# Computational notebook: a nanobody against 4a-hydroxytetrahydrobiopterin dehydratase

Target, 4a-hydroxytetrahydrobiopterin dehydratase from Sulfobacillus (possibly one domain of it): MRLSQDKVVTELQHMPGWEWVSPGAIRKEFVFADFTGSVQFVGRTVHPANAMGHHPDIDIRYNRVLITLTTHDEGGVTAKDLELAQKLDLLE

Starting nanobody, numbered sequentially from its first residue: EVQLQASGGGLVQAGGSLRLSCAASGSLPSNYIMAWYRQSPGKERELVAKSTLKYALYADSVKGRFTISNDAAKNTVDLQMNSLKPEDTAVYYCNASWIRKSGDNPTKIRVWGQGTQVTVSS

This is the structural model for those sequences.
Amino acid sequence: MRLSQDKVVTELQHMPGWEWVSPGAIRKEFVFADFTGSVQFVGRTVHPANAMGHHPDIDIRYNRVLITLTTHDEGGVTAKDLELAQKLDLLE
Amino acid sequence: EVQLQASGGGLVQAGGSLRLSCAASGSLPSNYIMAWYRQSPGKERELVAKSTLKYALYADSVKGRFTISNDAAKNTVDLQMNSLKPEDTAVYYCNASWIRKSGDNPTKIRVWGQGTQVTVSS
Repeated sequence: MRLSQDKVVTELQHMPGWEWVSPGAIRKEFVFADFTGSVQFVGRTVHPANAMGHHPDIDIRYNRVLITLTTHDEGGVTAKDLELAQKLDLLE
Repeated sequence: EVQLQASGGGLVQAGGSLRLSCAASGSLPSNYIMAWYRQSPGKERELVAKSTLKYALYADSVKGRFTISNDAAKNTVDLQMNSLKPEDTAVYYCNASWIRKSGDNPTKIRVWGQGTQVTVSS
């Protein structure tokens, strides 16, 4: 079930570095020491994403990984996006 | 300024339990991530457990035996350690991290506590 922007923004207050992106996604940039760190982090995302059946959009630029989460078939942010975001924070 | 203090260590026989607490002095922001690390003599510091508000991650060596939890009444993040083994002997440290946004460049802030010794005898 798609969450309202106000609900999502309230939840993000407890999720370091995650921001609302119009019209309905959440996004965070992860920064590492080098390219190896970035690629290793992305590799660690595979298991939790597959386990949830929910996958991020991933953009790797050298030592920076931009993660965007949305639920396409709901047209916005759902509880799955918030859950996966918190699980990804544990992998950093 | 935030300072962390780990406590609750001690000497315990194998199979026993201990509960470690990590207390913060000062104000933590609402969006911090807490972690427990340990370091044995001659080894590198290793992650033991890490938590967000709702979710936790554990090292494979402690999974099923250790539980990280938030104690809101005491404003601590605790590590319950059960079924302790001699291999768990180490200095245990807590760590908090969060993002401080200043303009366009967010900064990751990390604070470490002083450690507490855990010794598990056979």

Every structure and every binding outcome below is computed; nothing has been measured.

Trial 1. Two substitutions are made in the starting design, the first baseline: glutamine in place of Ser30 in CDR1, and valine in place of Ile99 in CDR3. Ser30 hydrogen-bonds through its side chain to the backbone of target Gln13 and through its own backbone to target His14; Ile99 rests against target Pro16. The pair is computed to be neutral, and the baseline stays. Gln30 only grazes Gln13 and His14, while Val99 touches Pro16 and Gly17. Valine is nearly as greasy as isoleucine, which may be why little changes there.

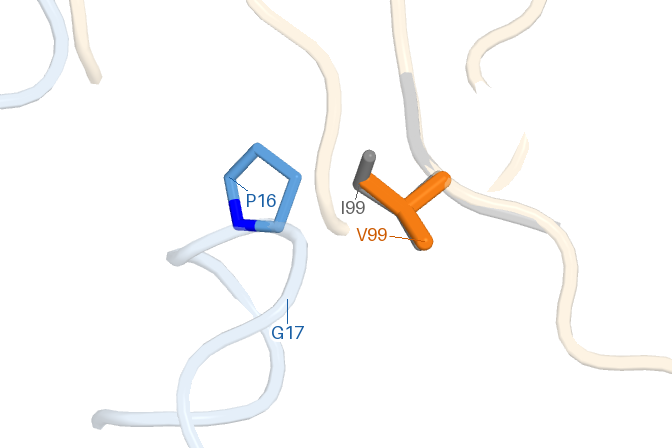
Close-up of valine in place of Ile99 (new side chain orange, old one gray) with target Pro16 and Gly17 in blue. These views use one predicted model apiece and draw its polar contacts as dashes; the description keeps to bonds found in a majority of the models.

Trial 2. The substitutions are tryptophan in place of Asn31 in CDR1 and histidine in place of Lys101 in CDR3. Asn31 sits against target His14 and Pro16, and Lys101 forms a salt bridge with target Glu19. The pair is computed to be unfavorable, so the baseline is unchanged. Neither new residue has a reliably predicted placement. Histidine is mostly uncharged at neutral pH, so a weaker attraction to Glu19 probably contributes.

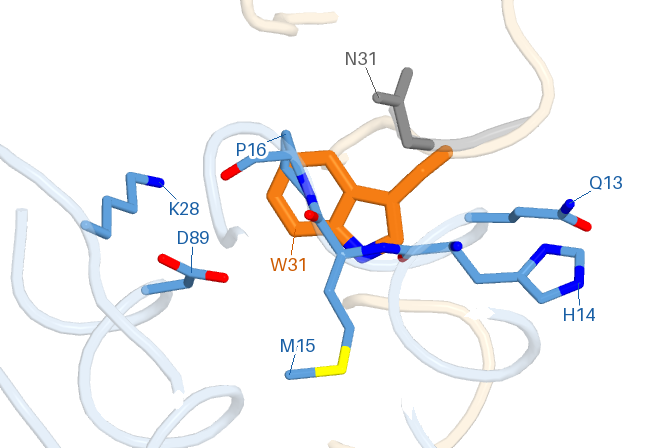
Tryptophan in place of Asn31, laid onto the earlier pose, near target Gln13, His14, Met15, Pro16, Lys28 and Asp89.

Trial 3. Two CDR2 neighbors change: arginine in place of Lys50, and methionine in place of Ser51. Lys50 lies against target Leu90, and its side chain hydrogen-bonds to the backbone of Glu92; Ser51 makes only marginal contact with Leu90. The modelled interaction gets weaker, and the baseline stays. The new contacts cannot be assigned with confidence. Since arginine keeps the positive charge, added bulk at one or both positions is a likelier problem than lost charge.

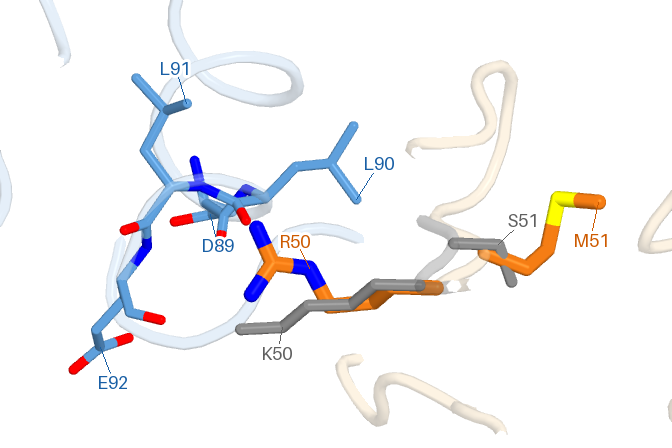
Arginine in place of Lys50 and methionine in place of Ser51, laid onto the earlier pose, with target Asp89, Leu90, Leu91 and Glu92.

Trial 4. CDR2 receives glutamate in place of Leu53 and threonine in place of Leu57. Leu53 touches target His14, and Leu57 touches target Leu90. This pair is computed to be favorable and becomes the baseline. Glu53 still meets His14 but lies near target Glu11, a like charge; Thr57 keeps its contact with Leu90. Asn31 also gains a backbone-to-backbone hydrogen bond with Gln13. That bond may help, though nothing here separates the two substitutions.

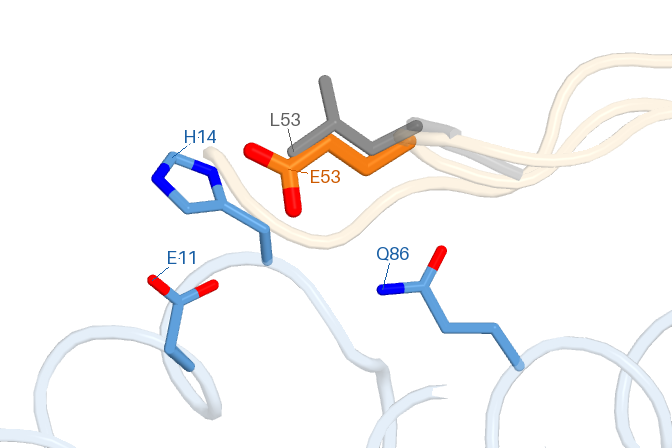
Glutamate in place of Leu53, with target Glu11, His14 and Gln86.

Trial 5. The substitutions are phenylalanine in place of Ile33 in CDR1 and proline in place of Glu53 in CDR2. Ile33 lies against target Pro16 and Asp89; Glu53 contacts His14 and sits close to Glu11. Together they are computed to be strongly unfavorable, and the baseline stays. No dependable interface is predicted for either. Proline stiffens a backbone, so it may disturb the loop, but the share owed to Phe33 is unknown.

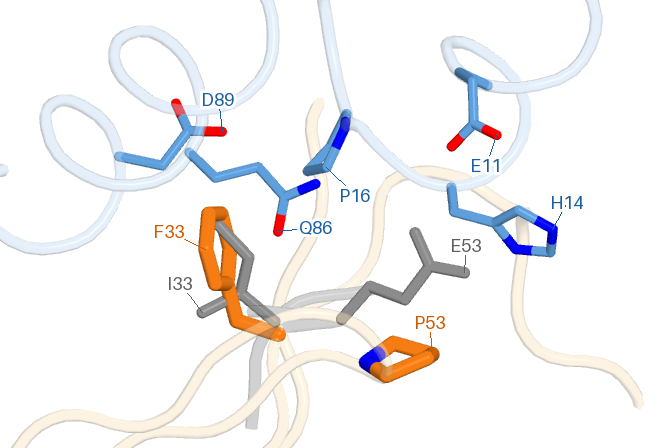
Phenylalanine in place of Ile33 and proline in place of Glu53, laid onto the earlier pose, with target Glu11, His14, Pro16, Gln86 and Asp89.

Trial 6. Aspartate goes in place of Ser30 in CDR1, and arginine in place of Ser51 in CDR2. Ser30 still hydrogen-bonds to Gln13 and His14 of the target, while Ser51 just brushes Leu90. The modelled interaction gets much weaker; the baseline is kept. With the new residues' positions uncertain, the contacts give no clear cause. Both substitutions add charge where the serines were neutral, which is one possible factor.

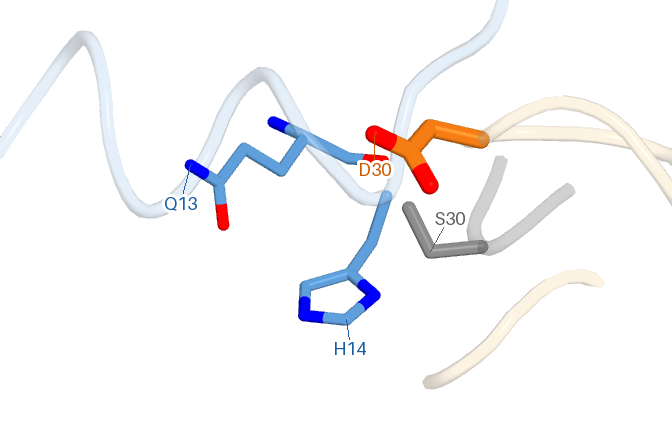
Aspartate in place of Ser30, laid onto the earlier pose, with target Gln13 and His14.

Trial 7. CDR1 takes asparagine in place of Ser30 and serine in place of Asn31. Ser30 has its two hydrogen bonds, to Gln13 and His14; Asn31 has its backbone bond to Gln13 and touches His14, Met15 and Pro16. The pair is computed to be favorable, and both substitutions are carried forward. Asn30 merely skims Gln13 and His14, Ser31 keeps the three side-chain neighbors, and Lys108 in CDR3 now also lies against Glu92. Hydrogen bonds are lost overall, so the contacts do not readily explain the gain.

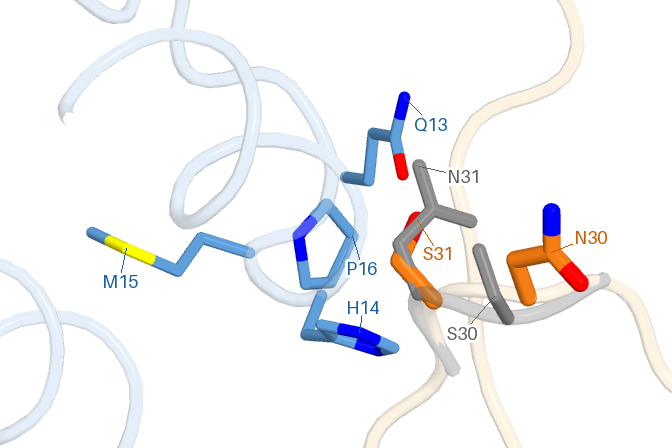
Serine in place of Asn31 and asparagine in place of Ser30, with target Gln13, His14, Met15 and Pro16.

Trial 8. Four substitutions come together: alanine in place of Ser31 and tyrosine in place of Ile33 in CDR1, threonine in place of Glu53 and tyrosine in place of Ala56 in CDR2. Ser31 touches His14, Met15 and Pro16; Ile33 touches Pro16 and Asp89; Glu53 meets His14 near the like-charged Glu11; Ala56 barely reaches Leu90. The modelled interaction gets stronger, and all four enter the baseline. Ala31 keeps its neighbors, Tyr33 adds a hydrogen bond to Asp89, Thr53 adds one to Gln86, and Tyr56 remains marginal. Lys50 now bonds to the backbone of Asp89 instead of Glu92. The new polar contacts and the removal of a like charge plausibly help, but no single substitution can be credited.

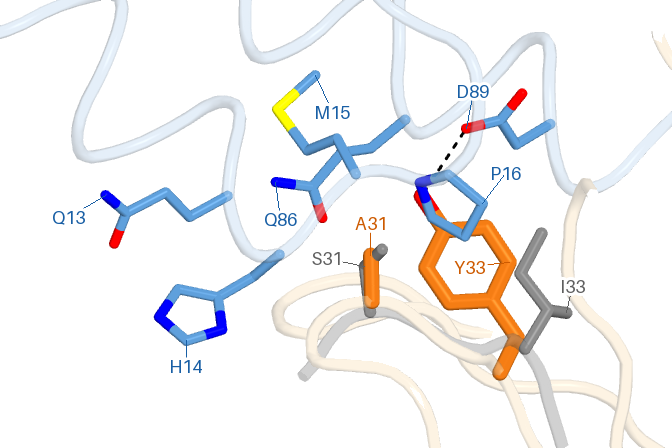
Alanine in place of Ser31 and tyrosine in place of Ile33, with target Gln13, His14, Met15, Pro16, Gln86 and Asp89.

Trial 9. Serine replaces Asn30 and asparagine replaces Ala31, restoring the starting pair in CDR1. Asn30 makes faint contact with Gln13 and His14; Ala31 nestles against His14, Met15 and Pro16. The reversal is computed to be strongly unfavorable, and the baseline stays. Ser30 has no lasting target contact, while Asn31 gains a side-chain hydrogen bond to the backbone of Gln13 but no longer touches Met15. The extra bond makes the size of the loss hard to explain.

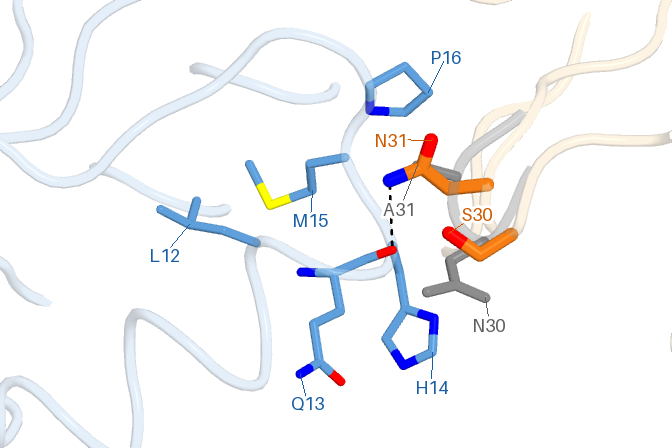
Asparagine in place of Ala31 and serine in place of Asn30, with target Leu12, Gln13, His14, Met15 and Pro16.

Trial 10. The substitutions are aspartate in place of Tyr33 in CDR1 and glutamine in place of Tyr55 in CDR2. Tyr33 contacts Pro16 and hydrogen-bonds to Asp89; Tyr55 lies across Glu83, Gln86 and Lys87. The modelled interaction gets much weaker, leaving the baseline as it was. No trustworthy placement emerges for either residue. Aspartate would bring a negative charge towards Asp89, so repulsion is a reasonable inference.

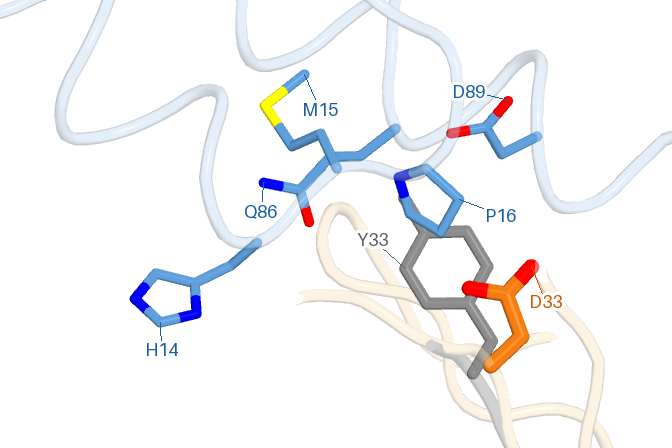
Aspartate in place of Tyr33, laid onto the earlier pose, with target His14, Met15, Pro16, Gln86 and Asp89.

Trial 11. Aspartate again takes the place of Tyr33, now with phenylalanine in place of Tyr56 in CDR2. Tyr33 has the same contacts with Pro16 and Asp89, and Tyr56 only grazes Leu90. This pair too is computed to be strongly unfavorable; the baseline holds. The interface is again poorly defined. Like charge near Asp89 remains the simplest inference, although Phe56 cannot be ruled out.

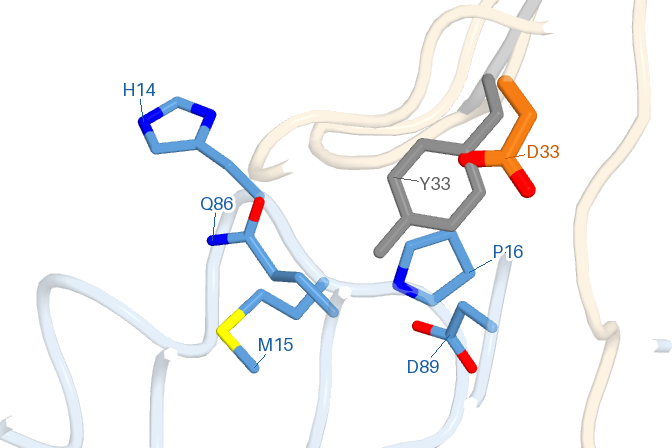
Aspartate in place of Tyr33 in this second pairing, laid onto the earlier pose, with target His14, Met15, Pro16, Gln86 and Asp89.

Trial 12. Serine goes in place of Ala31 and phenylalanine in place of Tyr55. Ala31 touches His14, Met15 and Pro16, and Tyr55 covers Glu83, Gln86 and Lys87. The result is computed to be unfavorable, so neither is kept. Ser31 gains a side-chain hydrogen bond to the backbone of Gln13 but loses Met15; Phe55 retains all three neighbors. Phenylalanine lacks tyrosine's hydroxyl, which may matter in these polar surroundings.

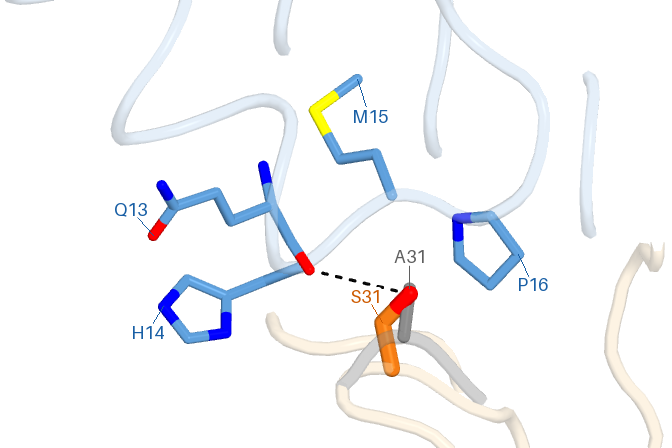
Serine in place of Ala31, with target Gln13, His14, Met15 and Pro16.

Trial 13. Isoleucine replaces Tyr33, and tryptophan replaces Tyr55. Tyr33 bridges Pro16 and Asp89, while Tyr55 sits on Glu83, Gln86 and Lys87. The modelled interaction gets weaker, and the baseline stays. Ile33 keeps only Pro16, whereas Trp55 keeps all three neighbors. Asn30 gains a backbone hydrogen bond to His14, and Lys50 switches its bond from the backbone of Asp89 to that of Glu92. Isoleucine cannot hydrogen-bond through its side chain, a likely part of the loss.

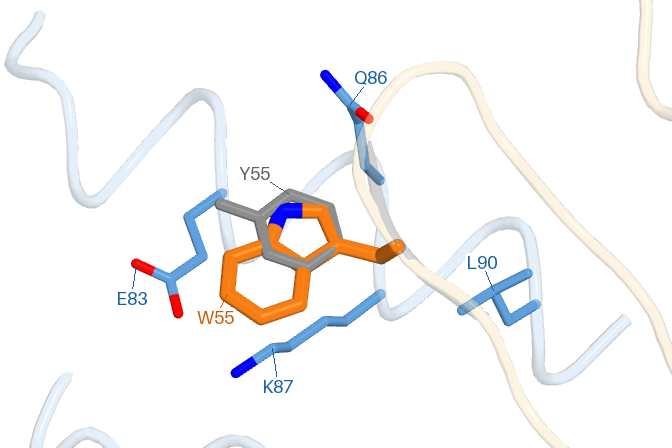
Tryptophan in place of Tyr55, with target Glu83, Gln86, Lys87 and Leu90.

Trial 14. The substitutions are histidine in place of Tyr33 and methionine in place of Thr52 in CDR2. Tyr33 contacts Pro16 and Asp89; Thr52 hydrogen-bonds to Gln86 and touches Leu90. They are computed to be strongly unfavorable together, and the baseline is retained. Their new contacts are unresolved. Methionine cannot replace threonine's hydroxyl in bonding to Gln86, a plausible contributor.

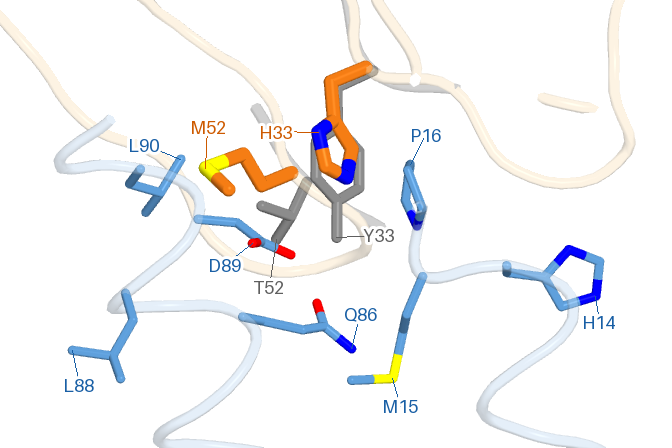
Histidine in place of Tyr33 and methionine in place of Thr52, laid onto the earlier pose, with target His14, Met15, Pro16, Gln86, Leu88, Asp89 and Leu90.

Trial 15. Tyrosine takes the place of Ser51 in CDR2, and threonine that of Asn105 in CDR3. Ser51 hardly meets Leu90; Asn105 hydrogen-bonds to target Arg64. The modelled interaction gets much weaker, and the baseline stands. Tyr51 finds no stable partner on the target, and Thr105 is left with slight contact to Arg64. The lost hydrogen bond fits the result, but the bulk of Tyr51 may matter as well.

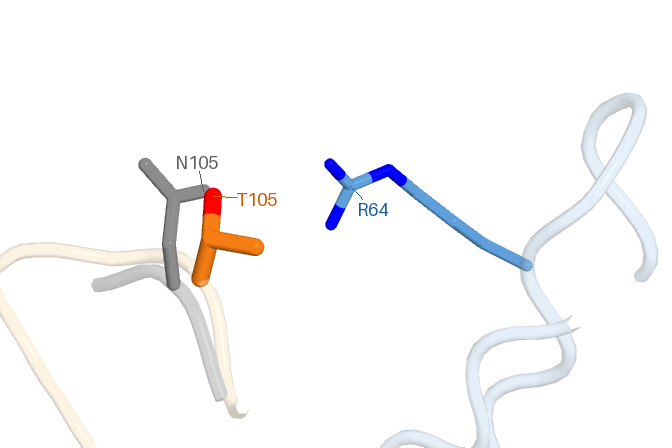
Threonine in place of Asn105, with target Arg64.

Trial 16. Two adjacent CDR2 residues change: arginine in place of Thr52 and glycine in place of Thr53. Thr52 hydrogen-bonds to Gln86 and touches Leu90; Thr53 touches His14 and also bonds to Gln86. The pair is computed to be strongly unfavorable, so the baseline is unchanged. The resulting interface is too uncertain to read. Glycine has no side chain to replace Thr53's contacts, which probably accounts for some of the loss.

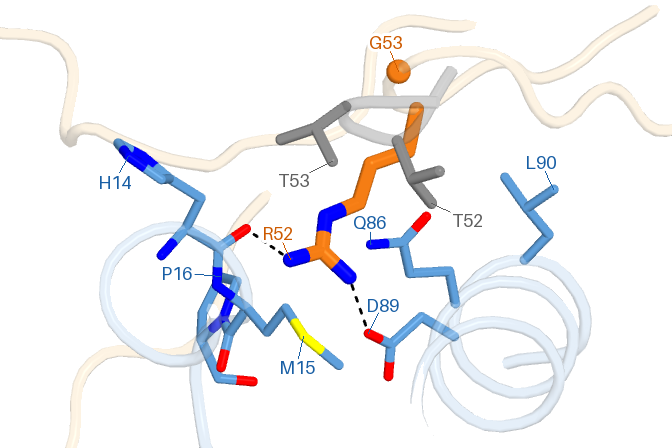
Arginine in place of Thr52 and glycine in place of Thr53, with target His14, Met15, Pro16, Gln86, Asp89 and Leu90.

Trial 17. Four substitutions are combined: asparagine in place of Ala31, isoleucine in place of Tyr33, asparagine in place of Thr53 and leucine in place of Thr57. The old residues meet, in turn, His14, Met15 and Pro16; Pro16 and Asp89; His14 and Gln86; and Leu90. The modelled interaction gets much weaker, and none is adopted. Asn31 loses Met15, Ile33 loses the hydrogen bond to Asp89, Asn53 loses the one to Gln86, and Leu57 still touches Leu90. Lys50 again bonds to the backbone of Glu92 rather than Asp89. Fewer polar contacts fit the outcome, without isolating a cause.

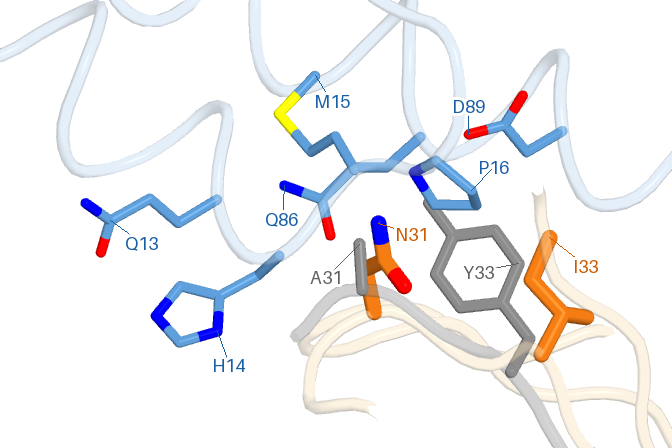
Asparagine in place of Ala31 and isoleucine in place of Tyr33, with target Gln13, His14, Met15, Pro16, Gln86 and Asp89.

Trial 18. Lysine replaces Tyr33, and serine replaces Thr57. Tyr33 has its contacts with Pro16 and Asp89, and Thr57 rests on Leu90. This is computed to be strongly unfavorable; the baseline remains. Lys33 hydrogen-bonds to the backbone of Asp89 and forms a salt bridge with Glu92, but loses Pro16. Ser57 scarcely touches Leu90, Lys50 bonds to the backbones of Leu90 and Glu92 instead of Asp89, and Lys108 no longer lies against Glu92. With new polar contacts gained, the listed interactions do not fully explain so large a drop.

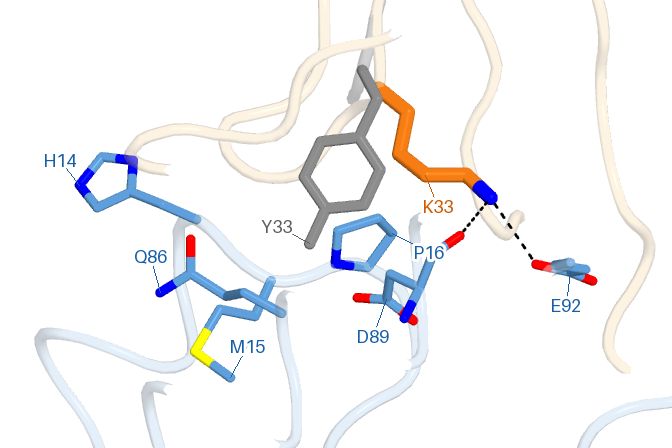
Lysine in place of Tyr33, with target His14, Met15, Pro16, Gln86, Asp89 and Glu92.

Trial 19. Glycine goes in place of Tyr55, and arginine in place of Lys108 in CDR3. Tyr55 covers Glu83, Gln86 and Lys87; Lys108 forms a salt bridge with Glu92 and lies against it. The modelled interaction gets much weaker, and the baseline stays. Neither site has a dependable new arrangement. Arginine preserves the charge, so losing the whole tyrosine side chain is the more likely cause.

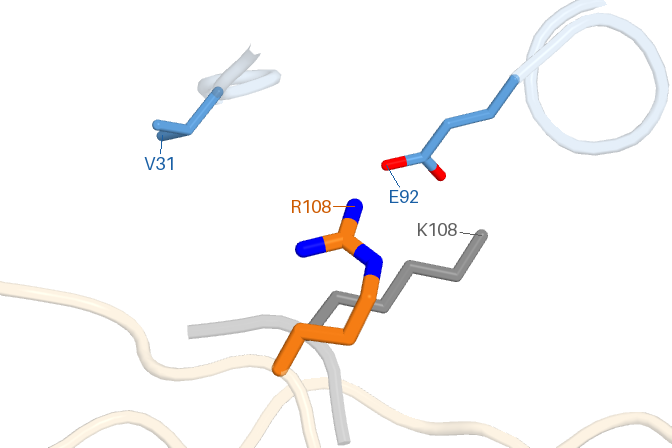
Arginine in place of Lys108, laid onto the earlier pose, with target Val31 and Glu92.

The overall best is the design from trial 8, computed to be far more favorable than the start, with a moderately confident predicted interface: EVQLQASGGGLVQAGGSLRLSCAASGSLPNAYYMAWYRQSPGKERELVAKSTTKYYTYADSVKGRFTISNDAAKNTVDLQMNSLKPEDTAVYYCNASWIRKSGDNPTKIRVWGQGTQVTVSS

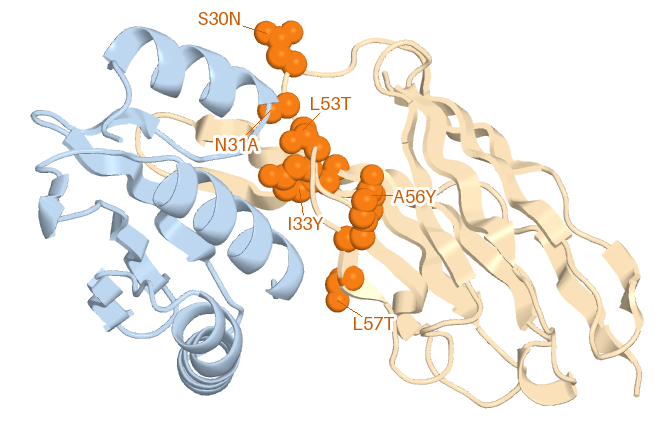
The whole final complex, with the target pale blue, the binder pale orange and the side chains that differ from the start shown as orange spheres.

What this target wants from a binder

The predictions favor tyrosine at position 33, where it meets Pro16 and hydrogen-bonds to Asp89. Aspartate, histidine, lysine and isoleucine all appear in losing combinations there, so neither a greasy side chain nor a positive charge is an evident substitute. At position 31, small alanine is favored beside His14, Met15 and Pro16; the later serine and asparagine variants gain or keep polarity but lose Met15. Asn30 is best kept with it, though its own contacts are slight.

In CDR2, threonines at 52 and 53 suit Gln86, with Thr53 also meeting His14. Tyr55 should stay aromatic and probably keep its hydroxyl: glutamine, glycine, phenylalanine and tryptophan all accompany losses. Thr57 suits Leu90, and Ser51 is better left small.

The target also offers acidic partners. Lys54 pairs with Glu11, Lys101 with Glu19 and Lys108 with Glu92, while Lys50 reaches the backbone near the chain's end. Charge alone may not suffice, since arginine at 50 or 108 appears only in losing pairs. Asn105 supplies a hydrogen bond to Arg64, and Ile99 a greasy contact with Pro16 and Gly17, where valine seems tolerated.

What to avoid is negative charge near Asp89, bulk at 31 or 51, and proline or glycine at 53. Most substitutions were tried in company, so these remain predicted preferences, not isolated effects.